# A nanobody against a bacterial phosphoesterase

Our target was a bacterial phosphoesterase, or possibly one domain of it. The site took in several strands, the end of a helix and the loops beside them, presenting nonpolar side chains, exposed backbone and several lysines. The binder was a nanobody of 118 residues. Every structure and binding effect you will meet here was computed, and none was measured.

Target sequence: MKKLAVISDIHDNLANLDKALQYILKKTEVNYLIFTGDGQSFEVWQKIDQLPFPTFGAIGNADVTLVDRLKDLKNIKIFDPLGKIEIANRKIIFNHYPDIVKQALNSTEKKYDLALHGHTHQPWEEYYQGTRILNPGNIANLLYSPSFALIDLDDMKSKLIFLNEI

Starting nanobody: QVQLQESGGGLVQAGGSLRLSCAASGTTFRFFYAGWYRQAPGKERELVAGINYSGNTNYADSVKSRFTISRDNAKNTVYLQMNSLKPEDTAVYYCAAESDDSPGREYWGQGTQVTVSS

Numbering runs sequentially along each chain, without an antibody numbering scheme. A script chose the changes, always in the nanobody, and each candidate was compared with the working design, the best one up to that point.

## CDR3 and CDR2

Under Asp100→Met, the predicted affinity fell steeply. In CDR3, Asp100 had formed a salt bridge with the target's Lys77 and also hydrogen-bonded to it through its own backbone. Methionine cannot pair with that positive charge, which may explain why the candidate had no reliable docked structure. We kept the starting design.

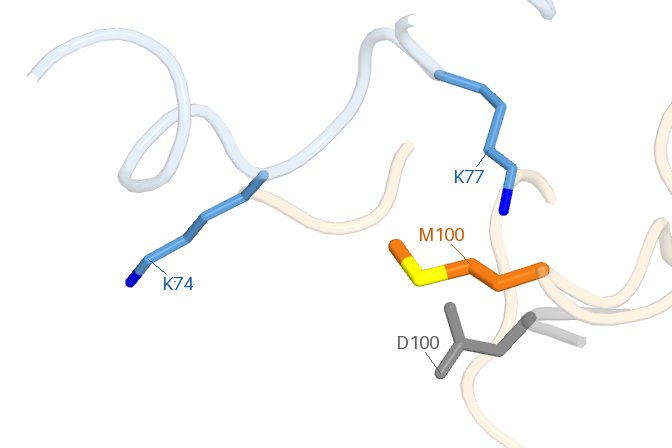
Asp100→Met beside the target's Lys74 and Lys77, with the old side chain gray, the new one orange and target residues blue. These views use one predicted model apiece and draw its polar contacts as dashes; the description keeps to bonds found in a majority of the models.

Our model suggested that Ile51→Phe with Asn52→Phe, both in CDR2, greatly hindered recognition of the target. Ile51 had only grazed the target's Pro52, but Asn52 had rested against the target's Pro52 and Asn75 and hydrogen-bonded to the backbone of its Gln50 and Leu51. Phenylalanine adds bulk and cannot make those bonds. No convincing complex emerged, though we could not divide the blame.

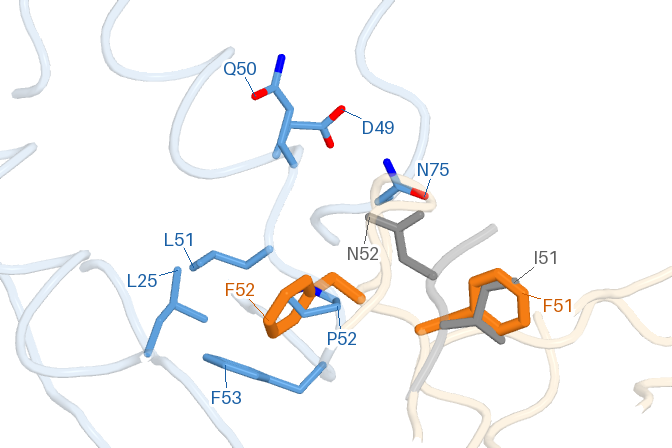
Ile51→Phe and Asn52→Phe, overlaid on the earlier design's pose, near the target's Gln50, Leu51, Pro52 and Asn75.

According to the prediction, Gly104→Leu made the binder much worse at holding the target. This CDR3 glycine had lightly brushed the target's Phe56, Glu86 and Ile87, and with leucine the docking became uncertain. Perhaps there was no room for a side chain, or the loop needed glycine's backbone freedom.

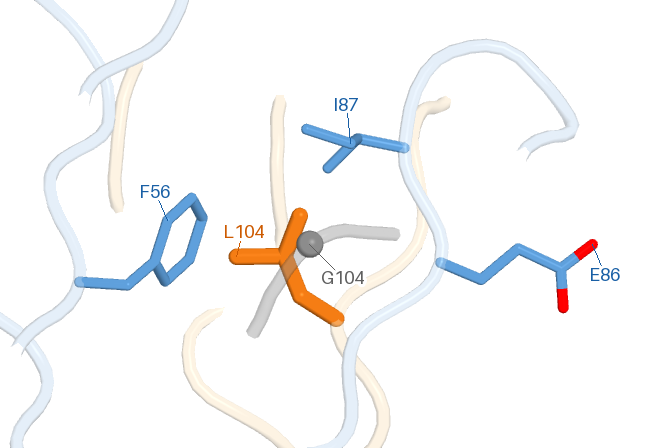
Gly104→Leu beside the target's Phe56, Glu86 and Ile87.

We then looked at Asn52→Ala, and the predicted call was sharply reduced binding. Again the model could not place the nanobody with confidence. Since alanine is small, crowding was an unlikely cause, and the result pointed to the loss of the amide that had bonded to the target's backbone.

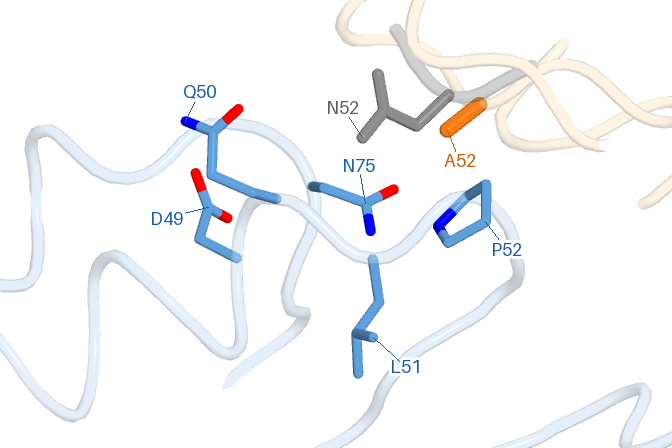
Asn52→Ala near the target's Gln50, Leu51, Pro52 and Asn75.

## CDR1 and its CDR2 neighbours

With Phe32→Val and Ile51→Leu, the computed affinity moved far downward. The CDR1 phenylalanine had lain against the target's Asn75 and Lys77, a surface that the shorter valine might struggle to cover, while Ile51 had hardly met the target. There was no dependable structure from which to separate the two effects.

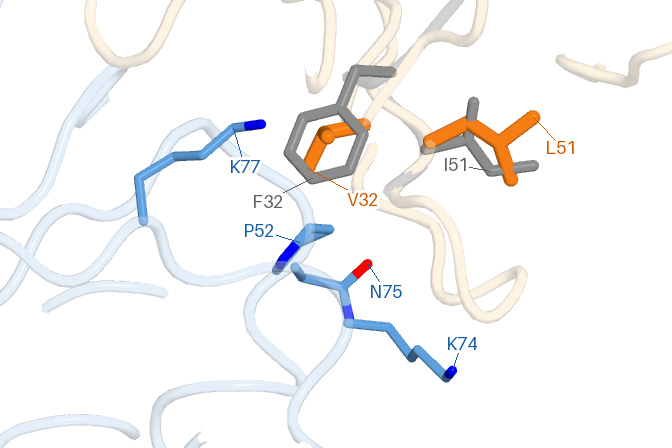
Phe32→Val and Ile51→Leu with the target's Pro52, Lys74, Asn75 and Lys77.

The model indicated that Ser54→Gly with Asn56→Ser severely impaired recognition. In CDR2, Ser54 had hydrogen-bonded to the target's Asn75 through both backbone and side chain, and Asn56 had leaned on the target's Gln50. Removing the hydroxyl and shortening its neighbour may have loosened the loop, and the binding mode was left in doubt.

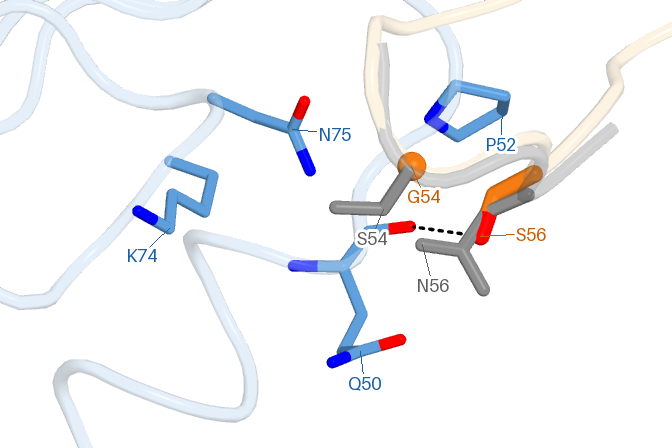
Ser54→Gly and Asn56→Ser near the target's Gln50, Pro52 and Asn75.

By the prediction, Thr28→Val left the binder worse at holding the target, though less drastically. Neither residue kept up any contact with the target from this CDR1 position. Elsewhere, the nanobody's Glu106 lost its salt bridge to the target's Lys2, but the contacts did not reveal why.

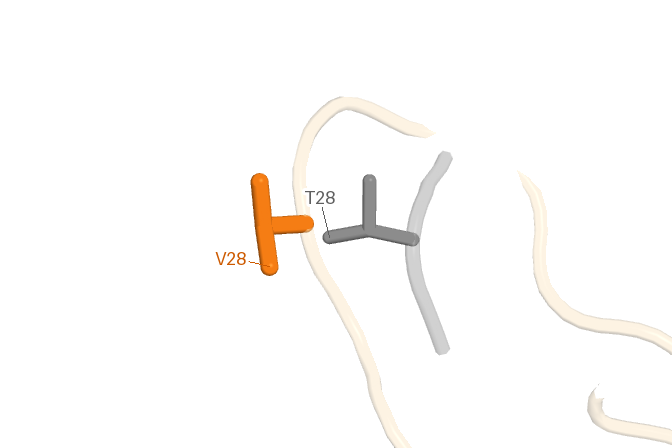
Thr28→Val, with no target residue close enough to be drawn.

Next came Tyr33→Arg with Asn52→Thr, for which the predicted call was much weaker binding. Tyr33, in CDR1, had spread over the target's Pro52, Phe53, Pro54 and Asn75 and hydrogen-bonded to the backbone of that asparagine. A flexible, charged arginine seemed a poor match for this largely nonpolar patch, but the Asn52 amide was gone too. The candidate gave no trustworthy complex, and the starting sequence remained the working design.

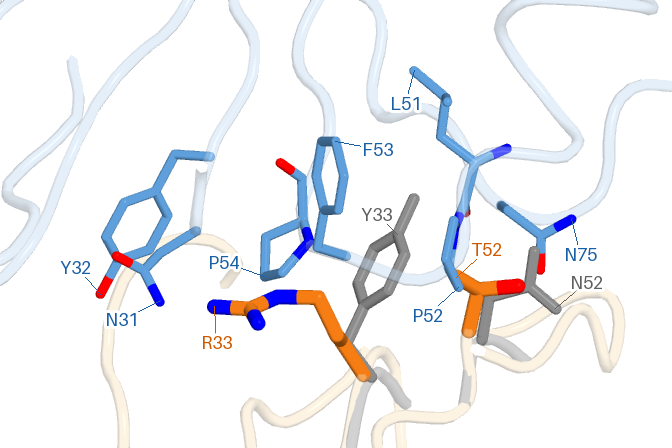
Tyr33→Arg and Asn52→Thr, overlaid on the earlier design's pose, near the target's Leu51, Pro52, Phe53, Pro54 and Asn75.

## Across the target's strands and proline loop

Under Glu98→Phe, the predicted affinity moved upward. The CDR3 glutamate had touched only the target's Pro54, whereas phenylalanine nestled against its Tyr32, Pro54, Phe56 and Ile87. An aromatic ring probably suited these hydrophobic surroundings better than a carboxylate, which is costly to shield from water.

The rest of the interface adjusted as well. The nanobody's Pro103 and Gly104 engaged the target's Lys84, and its Tyr53 reached the target's Lys74. Meanwhile Tyr33 let go of the target's Asn75, and Asn52 lost its bond to the target's Gln50. This candidate became the working design.

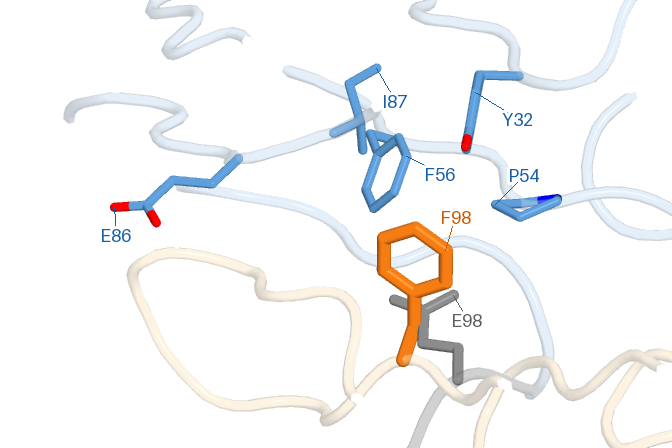
Glu98→Phe among the target's Tyr32, Pro54, Phe56 and Ile87.

Our model suggested that Tyr33→Leu with Gly50→Ala strongly hindered recognition. Where tyrosine had covered the target's Pro52, Phe53 and Pro54, leucine reached only Pro54. In CDR2, alanine lost the glycine's faint contact with the target's Pro52, and Tyr53 came away from the target's Lys74. Reduced coverage of the proline loop was a plausible cause, although neither change was tested alone.

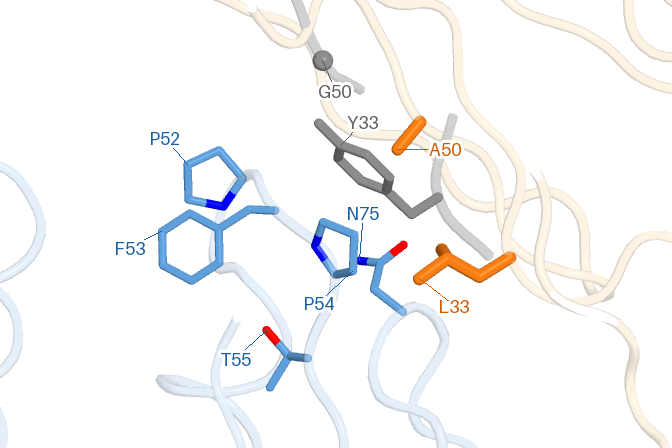
Tyr33→Leu and Gly50→Ala beside the target's Pro52, Phe53 and Pro54.

According to the prediction, Glu106→Tyr made the binder far worse at holding the target. In the working design, this CDR3 glutamate both lay against the target's Tyr32 and hydrogen-bonded to it. Tyrosine preserved the packing but lost the bond, suggesting that the carboxylate mattered more here than extra aromatic surface.

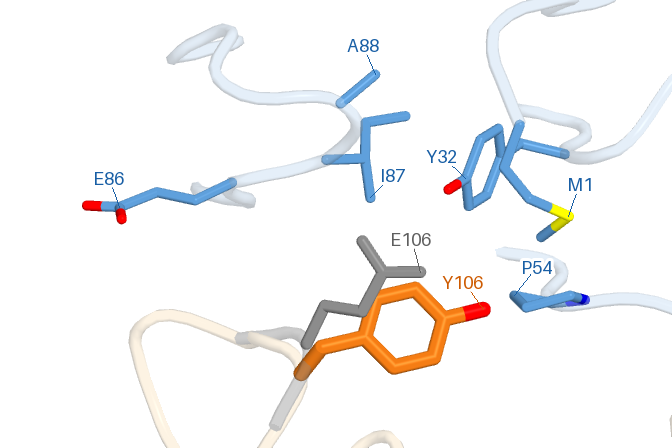
Glu106→Tyr near the target's Met1, Tyr32 and Ile87.

For Tyr33→Arg with Gly104→Asp, the predicted call was a large loss of binding. Tyr33 had been covering the proline loop, and Gly104 had by now formed backbone-to-backbone hydrogen bonds with the target's Lys84 and Glu86. Aspartate could have disturbed that close approach or been repelled by Glu86, while arginine again replaced a ring. With the docking unresolved, either could have been responsible.

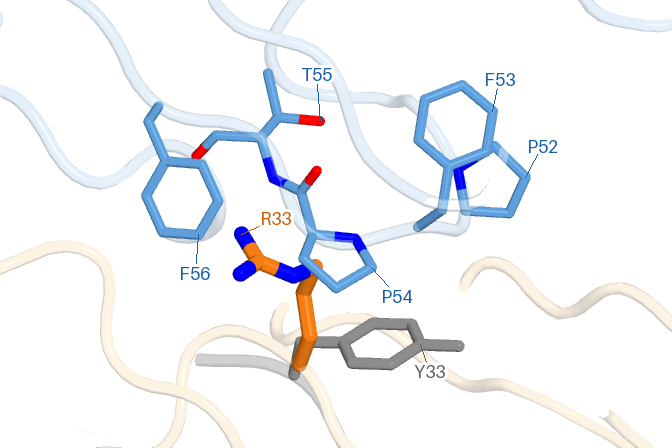
Tyr33→Arg, overlaid on the earlier design's pose, beside the target's Pro52, Phe53 and Pro54.

With Tyr33→Trp and Asp101→Glu, the computed affinity rose. Tryptophan kept the packing on the target's Phe53 and Pro54 and hydrogen-bonded to the backbone of its Pro52, as an indole's ring nitrogen allows. In CDR3, residue 101 only skimmed the target's Lys77 before and after. The visible difference thus lay with tryptophan, but no candidate isolated it. Both changes joined Phe98 in the working design.

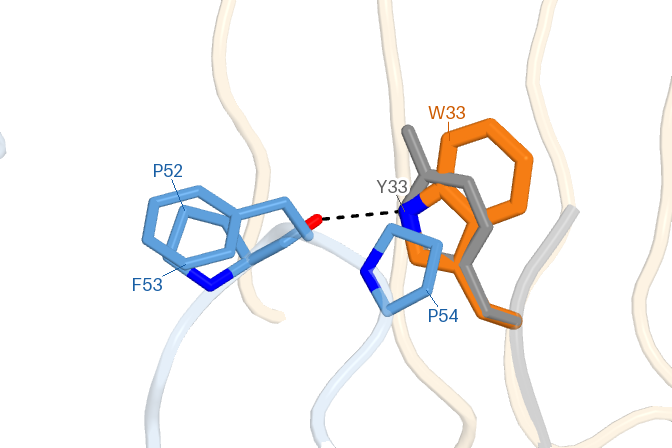
Tyr33→Trp against the target's Pro52, Phe53 and Pro54.

## Around the target's Pro52 and Asn75

The model indicated that Asn58→Leu had essentially no effect on recognition. Both side chains rested on the target's Pro52, so this CDR2 contact apparently gained little from being more hydrophobic. We retained asparagine.

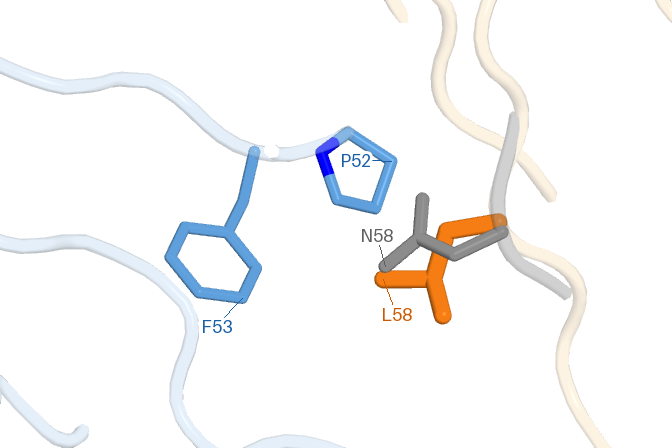
Asn58→Leu beside the target's Pro52 and Phe53.

By the prediction, Phe29→Asp made the binder better at holding the target. Neither residue had a lasting target contact from this CDR1 position, so the effect was presumably indirect. The nanobody's Asp100 recovered its salt bridge with the target's Lys77, which had lapsed along the way, in place of its backbone bond. Pro103 moved onto that lysine, and both Pro103 and Gly104 released the target's Lys84.

The nanobody's Arg30 also came near the target's Lys77, an unfavorable meeting of positive charges. An added negative charge might have eased that, but the contacts did not settle the cause. We carried Asp29 forward.

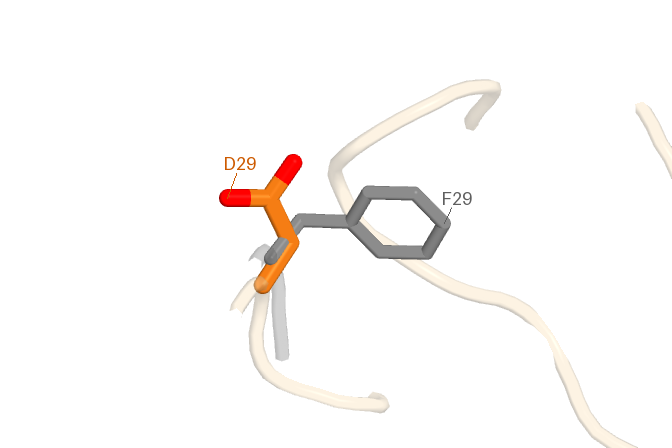
Phe29→Asp, with no target residue near enough to appear.

We looked at Asn52→Leu, and the predicted call was greatly reduced binding. Asparagine had been bonding to the backbone of the target's Leu51 and touching its Asn75. Leucine packed against the target's Pro52 and Asn75 but could not supply that bond. The neighbouring Tyr53 and Ser54 lost their backbone bonds to the target's Asn75, and the framework's Glu44 lost one to the target's Met1. Similar size was evidently not enough.

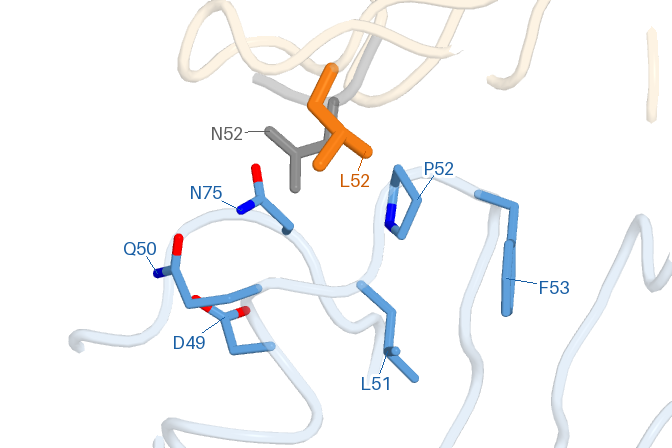
Asn52→Leu among the target's Gln50, Leu51, Pro52 and Asn75.

Under Arg30→Ser with Asn52→Arg, the predicted affinity dropped a long way. Serine removed the charge conflict with the target's Lys77, but also Arg30's hydrogen bond to the backbone of the target's Lys74. Arg52 preserved asparagine's contacts with the target's Leu51 and Asn75, yet Tyr53 lost its bond to Asn75, and Asn56 lifted off the target's Gln50 and Pro52. Renewed CDR3 contacts with the target's Lys84 did not compensate. Position 52 may need asparagine's compact shape as well as its hydrogen bonding, though the loss of Arg30 could have contributed.

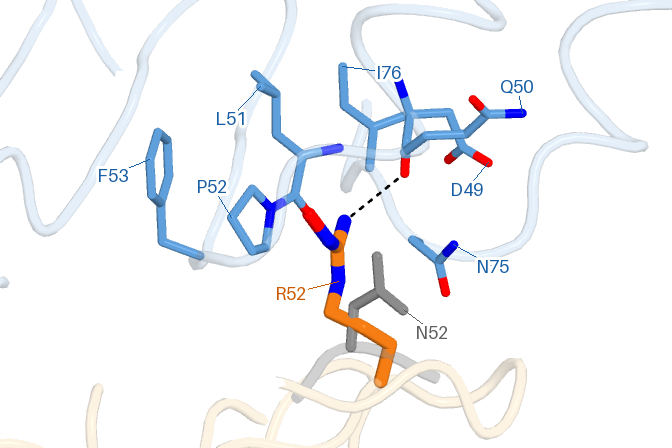
Asn52→Arg near the target's Gln50, Leu51, Pro52 and Asn75.

Our model suggested that Tyr53→Phe left recognition about the same. This CDR2 residue bonded to the target's Asn75 through its backbone, so the bond survived removal of the hydroxyl. The phenylalanine also lay against the target's Lys74, with no evident benefit, and we kept tyrosine.

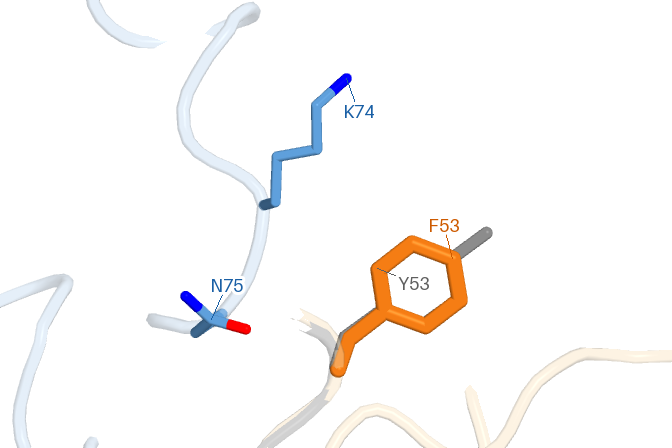
Tyr53→Phe beside the target's Lys74 and Asn75.

## The whole interface

The best design carried Phe29→Asp, Tyr33→Trp, Glu98→Phe and Asp101→Glu. It was predicted to bind far better than the starting nanobody, with a confidently modelled interface.

Final nanobody: QVQLQESGGGLVQAGGSLRLSCAASGTTDRFFWAGWYRQAPGKERELVAGINYSGNTNYADSVKSRFTISRDNAKNTVYLQMNSLKPEDTAVYYCAAFSDESPGREYWGQGTQVTVSS

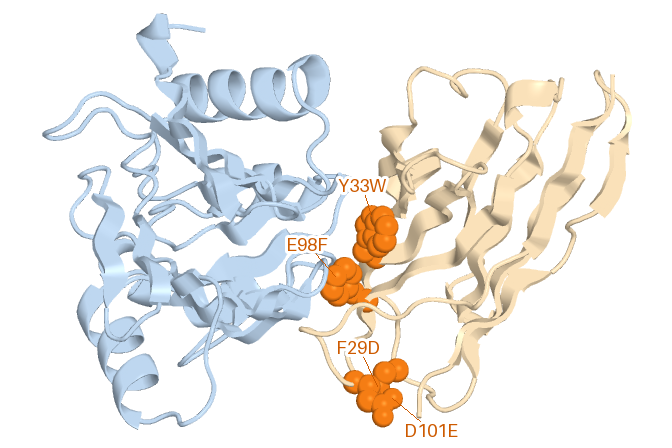
The final complex, with the target pale blue, the nanobody pale orange and side chains that differ from the start shown as orange spheres.

So what did this target want? The predictions favored aromatic side chains over its nonpolar surface: phenylalanine at binder position 98, against the target's Tyr32, Pro54, Phe56 and Ile87, and a large ring at 33, over the proline loop. Tryptophan there, introduced alongside Glu101, also bonded to the target's backbone.

Around those rings, they favored keeping specific polar contacts. The binder's Asn52 bonded to the backbone of the target's Leu51, Asp100 paired with the target's Lys77, and Glu106 bonded to the target's Tyr32. Gly104, with no side chain, sat backbone to backbone with the target's Glu86. The case for keeping the binder's Arg30, Phe32, Ser54 and Asn56 rested only on paired changes. Binder positions 53 and 58 tolerated the substitutions tried, while away from the interface the model preferred aspartate at 29 and threonine at 28.

Above all, the predictions argued against replacing Asn52, adding a side chain at 104, giving up the ring at 33, or trading the carboxylates at 100 and 106 for uncharged bulk. Hydrophobic surface was favored where it met a nonpolar patch without displacing a useful hydrogen bond or salt bridge.